Student: What is the target?

Tutor: It is YajD, a putative HNH nuclease from Clostridium, possibly just one domain of it. The binder is a nanobody, numbered sequentially along its chain.

Student: These are the starting sequences.

Target: MAILYKCRRRGCMKLAEEDSKYCSLHKDIELQRYKEYKRNKRNDKEYKKVNDFYNTKEWTRLRDLMRSEYLGMCVVCWAKDKIEMLHTIHHVEEVRDNFDRRLDASNLIGLCSSCHKRVHDEYKKGVQQKKNMQKILFGLIRKFGEEFKRNTGGV

Nanobody: QVQLVESGGGSVQAGGSLRLSCAASGKISDDAYLGWFRQAPGKEREGVAALLRAIGSTYYADSVKGRFTVSLDNAKNTVYLQMNSLKPEDTALYYCAASARFFIFPLDPSEYAYWGQGTQVTVSA

A model of the two together, with the target as the first chain:
């Protein structure tokens, strides 16, 4: 004789399925809750990895070098013949999406607050809009580098 | 004034390995890059690998990623290029270079102020 257990969902009067705490209806619901929990936990780990990077000495040093290399200017505004002070050194390929390029100077562009917001708004529109914006930003990094290329050292 | 002397070049069959060394004399800024470049006959000099002294980050040309490793021994003031899984297209004169300052594109030879004489690497099929 099998021992019958009630579904553990509050207010449910159905019998639990074999090898489960829940009836067939609430078993599906709890599976969806478990999947959502696992997804959120993975996302939390990714956020911590990114946050930990932004607190590193290496990032702080590279960011300061990049601010100086961009002459303290928003590169997008510069390309429009406007002078605006940069507020953020932005990863064109975001750290979350390509961790290997987190310390790549050619992946970094100086942006004012307004341009930084517009770039993120484009990234949110979809994969193609993000790729198009990234292509534009990489082109501006190249243009800036060529315009302000300096002959350095003892030559 | 910085002087750079490469060594470790030679001939090797495809699939083999070589380790290049570059001994630096003089003071190199902490904000500087140390880089490896190569030039095959009839081609322009191209960047292979670079290391930013300030943070130890490394940069590689797409053609050598996963096969080559640049490293620095601060105590010996020597930069190395470990070249694995060599291919005939890696055949070139390899140069060590140092910059005087930080810049955006680590593999751009025009930004490097100091250059070695070069060491030949030949990879036969």
């Amino acid at each position: 004789m099998a021992i019958l257990y009630k579904c553990r969902r509050r207010g449910c009067m159905k019998l639990a399925e074999e090898d489960s705490k829940y009836c067939s209806l609430h078993k599906d619901i709890e599976l969806q809750r478990y999947k959502e929990y696992k997804r959120n936990k993975r996302n939390d780990k990714e956020y911590k990895k990114v946050n930990d990077f932004y607190n590193t000495k290496e990032w702080t040093r590279l960011r300061d070098l990049m601010r100086s290399e961009y002459l303290g200017m928003c590169v997008v505004c510069w390309a429009k013949d406007k002078i605006e002070m940069l507020h953020t050194i932005h990863h064109v390929e975001e750290v979350r999406d390509n961790f290997d390029r987190r310390l790549d100077a050619s992946n970094l562009i100086g942006l004012c607050s307004s341009c930084h917001k517009r770039v993120h708004d484009e990234y949110k529109k979809g994969v193609q809009q993000k790729k198009n914006m990234q292509k534009i930003l990489f082109g501006l990094i190249r243009k800036f580098g060529e315009e302000f290329k300096r002959n350095t050292g003892g030559v | 004034q910085v002087q750079l002397v490469e060594s470790g070049g030679g001939s090797v069959q495809a699939g083999g390995s070589l380790r290049l060394s570059c001994a630096a004399s003089g003071k190199i800024s902490d904000d500087a890059y140390l880089g490896w470049f190569r030039q095959a006959p009839g081609k322009e000099r191209e960047g292979v690998a670079a290391l930013l002294r300030a943070i130890g980050s490394t940069y590689y040309a797409d053609s050598v990623k996963g096969r080559f490793t640049v490293s620095l021994d601060n105590a010996k003031n020597t930069v190395y290029l470990q070249m694995n899984s060599l291919k005939p297209e890696d055949t070139a004169l390899y140069y060590c270079a140092a910059s005087a300052r930080f810049f955006i594109f680590p593999l751009d030879p025009s930004e490097y102020a100091y250059w070695g004489q070069g060491t030949q690497v030949t990879v036969s099929a």

Where do they meet?

Tutor: The nanobody's three CDR loops cover the target's helix around L62 to Y70, its loop at L103 to S106, and the stretch from I141 to T152. Every structure and binding effect here is a computer prediction, not a measurement.

Student: The first step is I55H. In CDR2, I55 rests against target E58, R61, L62 and L103.

Tutor: Computed binding goes down sharply, and no reliable pose emerges. A polar ring probably fits poorly beside those leucines.

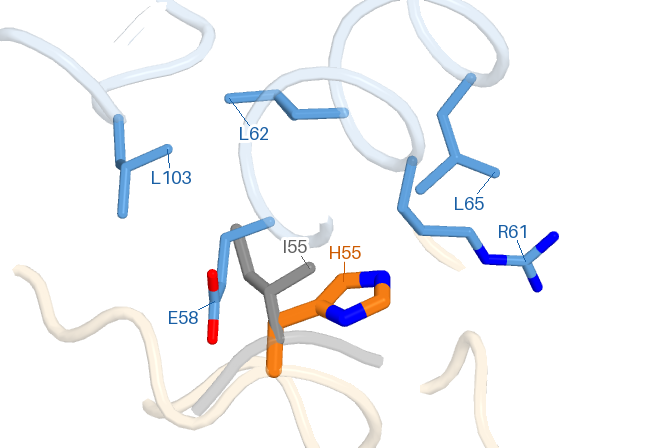
I55H overlaid on the earlier pose near target R61, L62 and L103, with the old side chain gray, the new one orange and target residues blue. The close-ups each come from a single predicted structure, whose polar contacts are dashed; the text goes by what most predictions agree on, which may be fewer bonds.

Student: What about D31Y? This CDR1 aspartate forms a salt bridge with target R61 and touches L65.

Tutor: It is a much poorer predicted binder, with uncertain placement. Losing the charge pair may be responsible, or the added bulk.

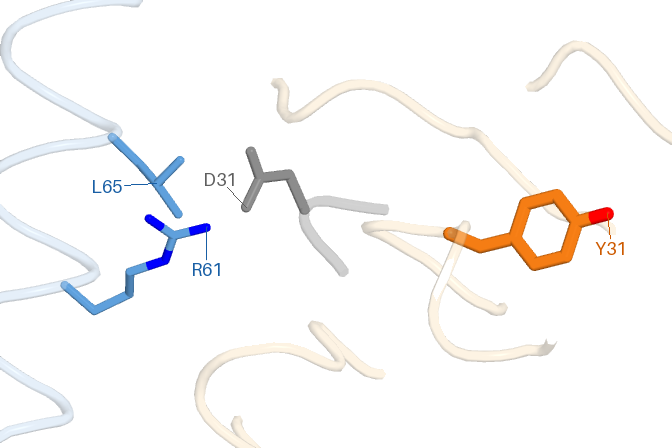
D31Y overlaid on the earlier pose, with target R61 and L65.

Student: Next is R101F, in CDR3. The binder's R101 pairs with target E69 but also lies against the like-charged R150.

Tutor: The predicted effect is strongly negative, and the docking is unresolved. The salt bridge seems to outweigh any repulsion.

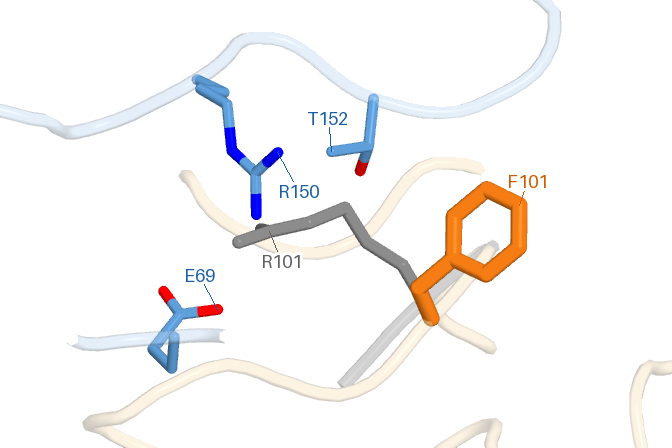
R101F overlaid on the earlier pose, with target E69, R150 and T152.

Student: And R101G, removing that side chain from between target E69 and R150?

Tutor: Predicted binding is reduced, again without a dependable pose. Neither replacement can pair with an acid, which suggests the charge matters.

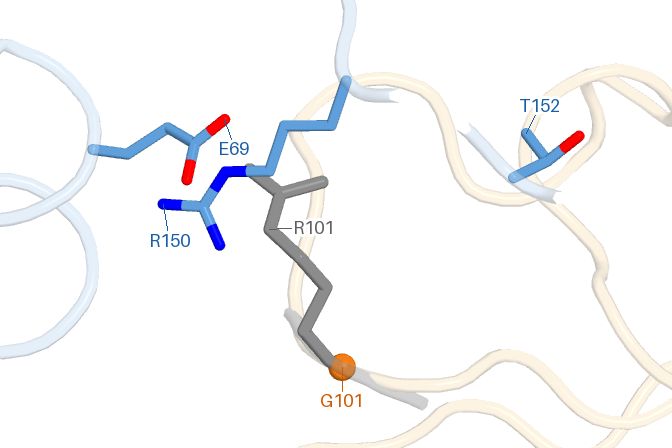
R101G with target E69, R150 and T152.

Student: I55V shortens the side chain lying on target E58, R61, L62 and L103.

Tutor: Computed binding goes up greatly, and this becomes the incumbent. Valine touches the same four residues, so the contacts alone don't explain the gain. Together with histidine, it suggests a preference for something small and nonpolar.

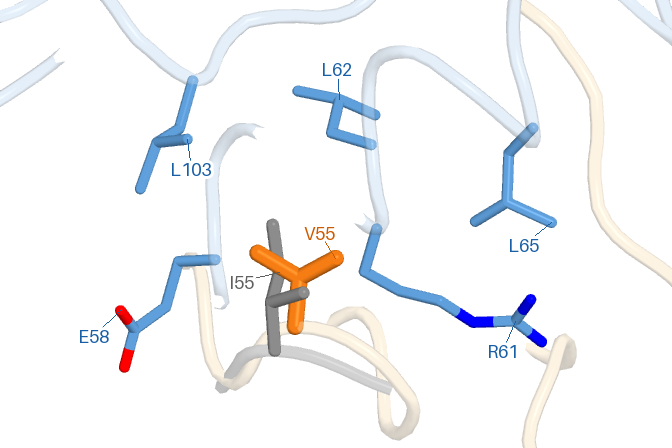
I55V with target E58, R61, L62 and L103.

Student: Keeping V55, what does F105W do? In CDR3, F105 nestles against target S106, I141 and R142.

Tutor: It is predicted to destabilize the complex severely, leaving no trustworthy pose. The larger ring may not fit there.

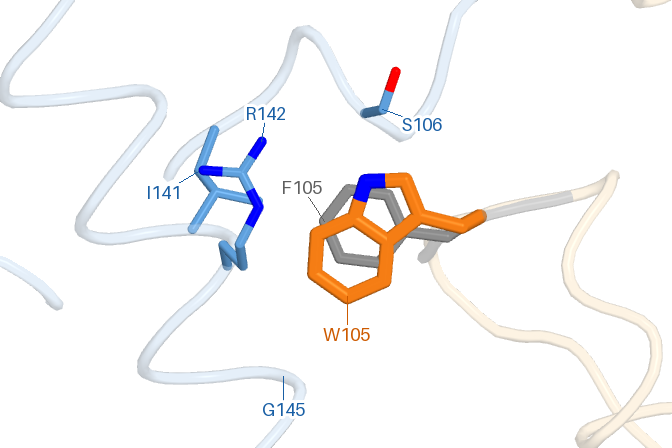
F105W with target S106, I141 and R142.

Student: Then D108Y? This CDR3 aspartate bridges to target K149, though it is near the acidic E146.

Tutor: The predicted effect is negative. Tyrosine only grazes target R142 and E146, which probably cannot repay the lost salt bridge.

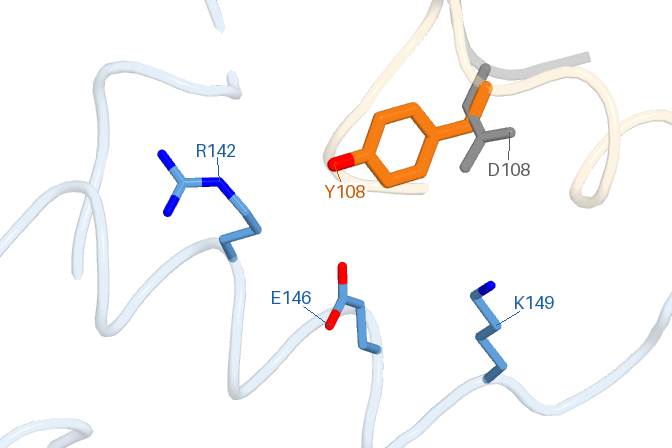
D108Y with target R142, E146 and K149.

Student: F105R puts a charge where the ring meets target S106, I141 and R142.

Tutor: It is a far better predicted binder, so the incumbent now carries I55V+F105R. The nanobody takes a different pose, with R105 against the target's own R101. That like-charge contact hardly explains the gain, which may come from the wider rearrangement. Binder R101 now pairs with target E146, and binder D31 with target R150.

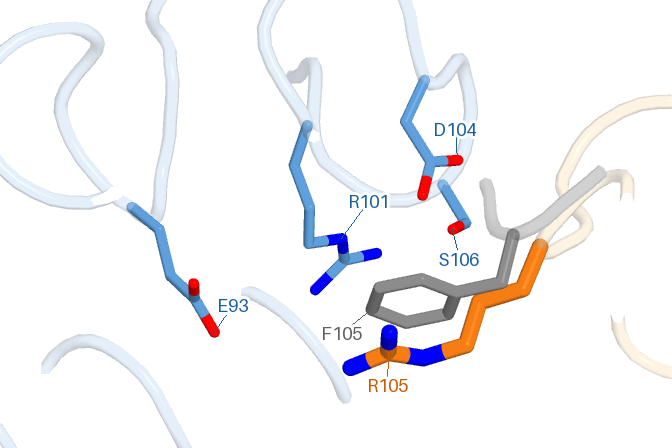
F105R, with the old binder overlaid on the new pose, near target E93, R101, D104 and S106.

Student: How does Y33V fare on that incumbent? In CDR1, Y33 only brushes target A105.

Tutor: Predicted binding is greatly reduced, and the placement becomes unreliable. So light a contact doesn't account for it; perhaps the ring supports the binder's own loops.

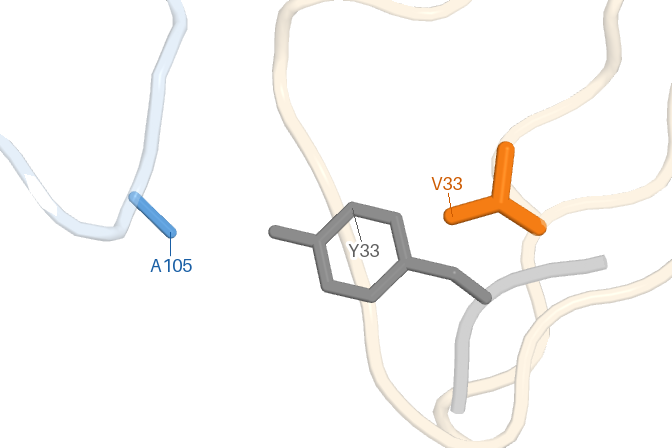
Y33V with target A105.

Student: L52P changes a CDR2 leucine in light contact with target L62 and L65.

Tutor: Computed binding drops steeply, with no settled pose. Proline lacks a backbone NH and could distort the base of the loop.

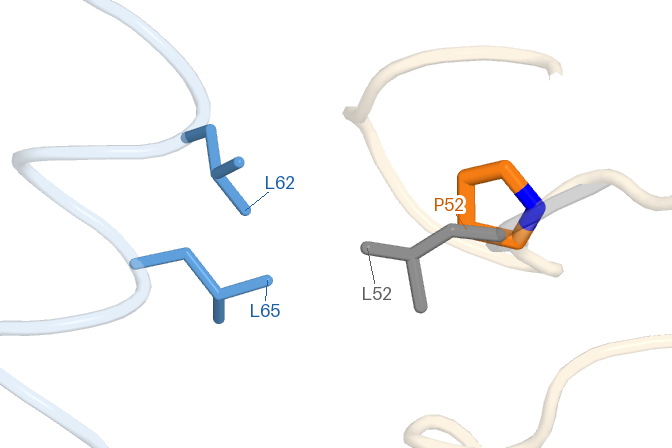
L52P overlaid on the earlier pose, with target L62 and L65.

Student: What of F103H? In CDR3, F103 sits among target M66, E69, Y70, I141, F144 and G145.

Tutor: The predicted effect is large and negative. The pose shifts, and histidine just skims target E69 and A105. This mostly hydrophobic pocket likely needs a nonpolar ring.

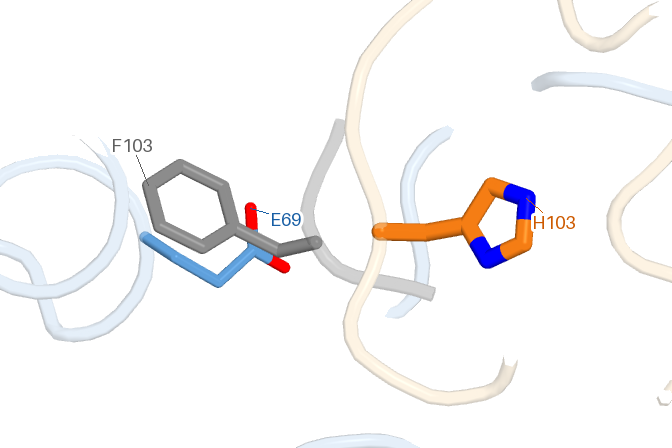
F103H, with the old binder overlaid on the new pose, near target E69.

Student: L52F enlarges the residue at the edge of target L62 and L65.

Tutor: That gives a much poorer predicted binder, whose position is unclear. Hydrophobicity alone appears insufficient, and the ring may crowd its neighbors.

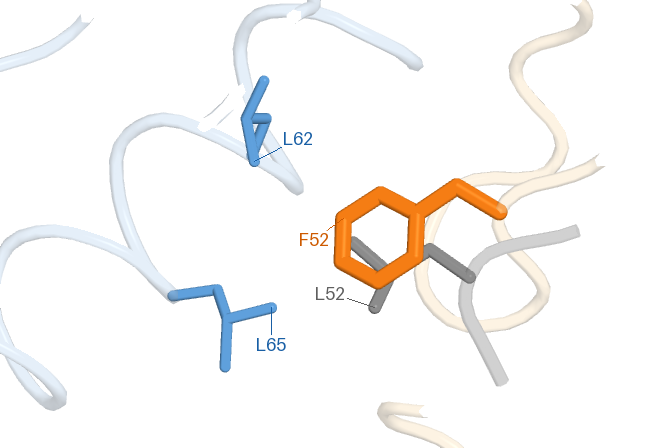
L52F with target L62 and L65.

Student: And P106G? This CDR3 proline has only a faint contact with target D104.

Tutor: It is predicted to destabilize the complex greatly. The pose changes, and glycine makes no lasting target contact. Proline's rigidity probably holds CDR3 in shape.

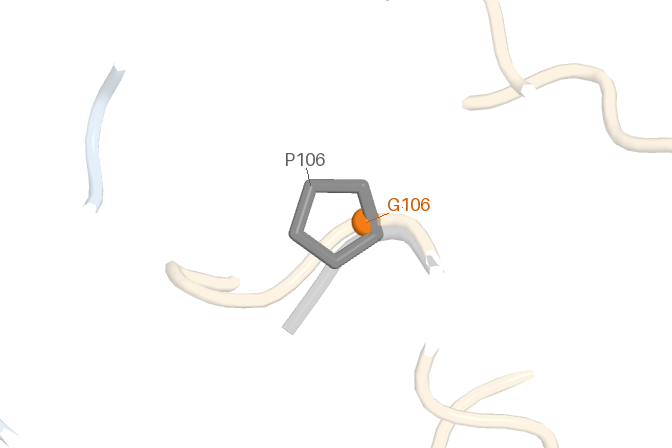
P106G, with the old binder overlaid on the new pose and no target residue close enough to draw.

Student: R105L replaces the arginine lying against target R101.

Tutor: Computed binding falls a long way. In an altered pose, leucine contacts target R142 and G145, near where phenylalanine sat. Hydrophobic residues here may favor a poorer arrangement than arginine does.

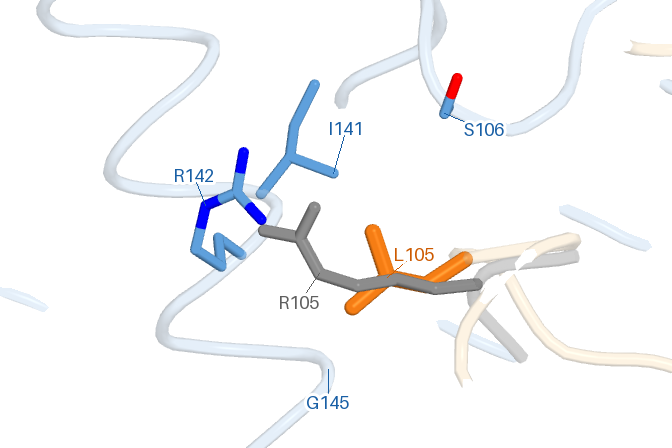
R105L, with the old binder overlaid on the new pose, near target S106, I141, R142 and G145.

Student: L52E brings an acid to the leucine's spot beside target L62 and L65.

Tutor: Predicted binding is sharply reduced, and no convincing pose appears. A charge is probably costly in these nonpolar surroundings. With proline and phenylalanine also losing, leucine's shape and chemistry both seem to count.

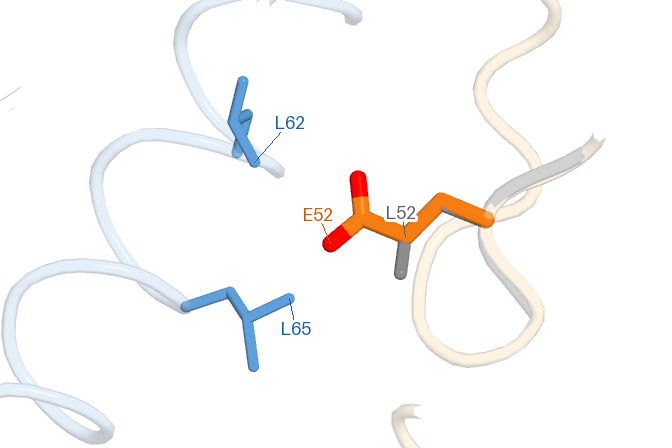
L52E overlaid on the earlier pose, with target L62 and L65.

Student: Which design comes out best overall?

Tutor: I55V+F105R, a far better predicted binder than the start, with a confidently modelled interface.

Its sequence is: QVQLVESGGGSVQAGGSLRLSCAASGKISDDAYLGWFRQAPGKEREGVAALLRAVGSTYYADSVKGRFTVSLDNAKNTVYLQMNSLKPEDTALYYCAASARFFIRPLDPSEYAYWGQGTQVTVSA

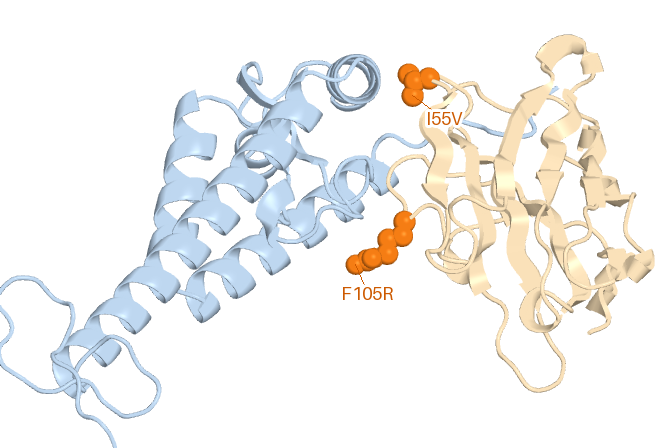
The final complex, with the target pale blue, the binder pale orange and the side chains that differ from the start as orange spheres.

Student: So what does this target want from a binder?

Tutor: The predictions favor a hydrophobic center. Binder F103 fills the pocket around target M66, Y70, I141 and F144, while F102, never mutated, covers target L65, M66 and A105. A small nonpolar valine at binder position 55 suits target R61 and L65.

Around that center they favor charge pairs: binder D31 with target R150, binder R101 with target E146, and the untested framework K65 with target D100. Arginine is preferred at binder position 105, although its own contact doesn't show why.

They also favor keeping the binder's L52, Y33 and P106, despite their light contacts. Avoid histidine at 55 or 103, hydrophobic residues at 105, and trading the charges at 31, 101 or 108 for aromatic rings, remembering that those three were tested only before the pose changed.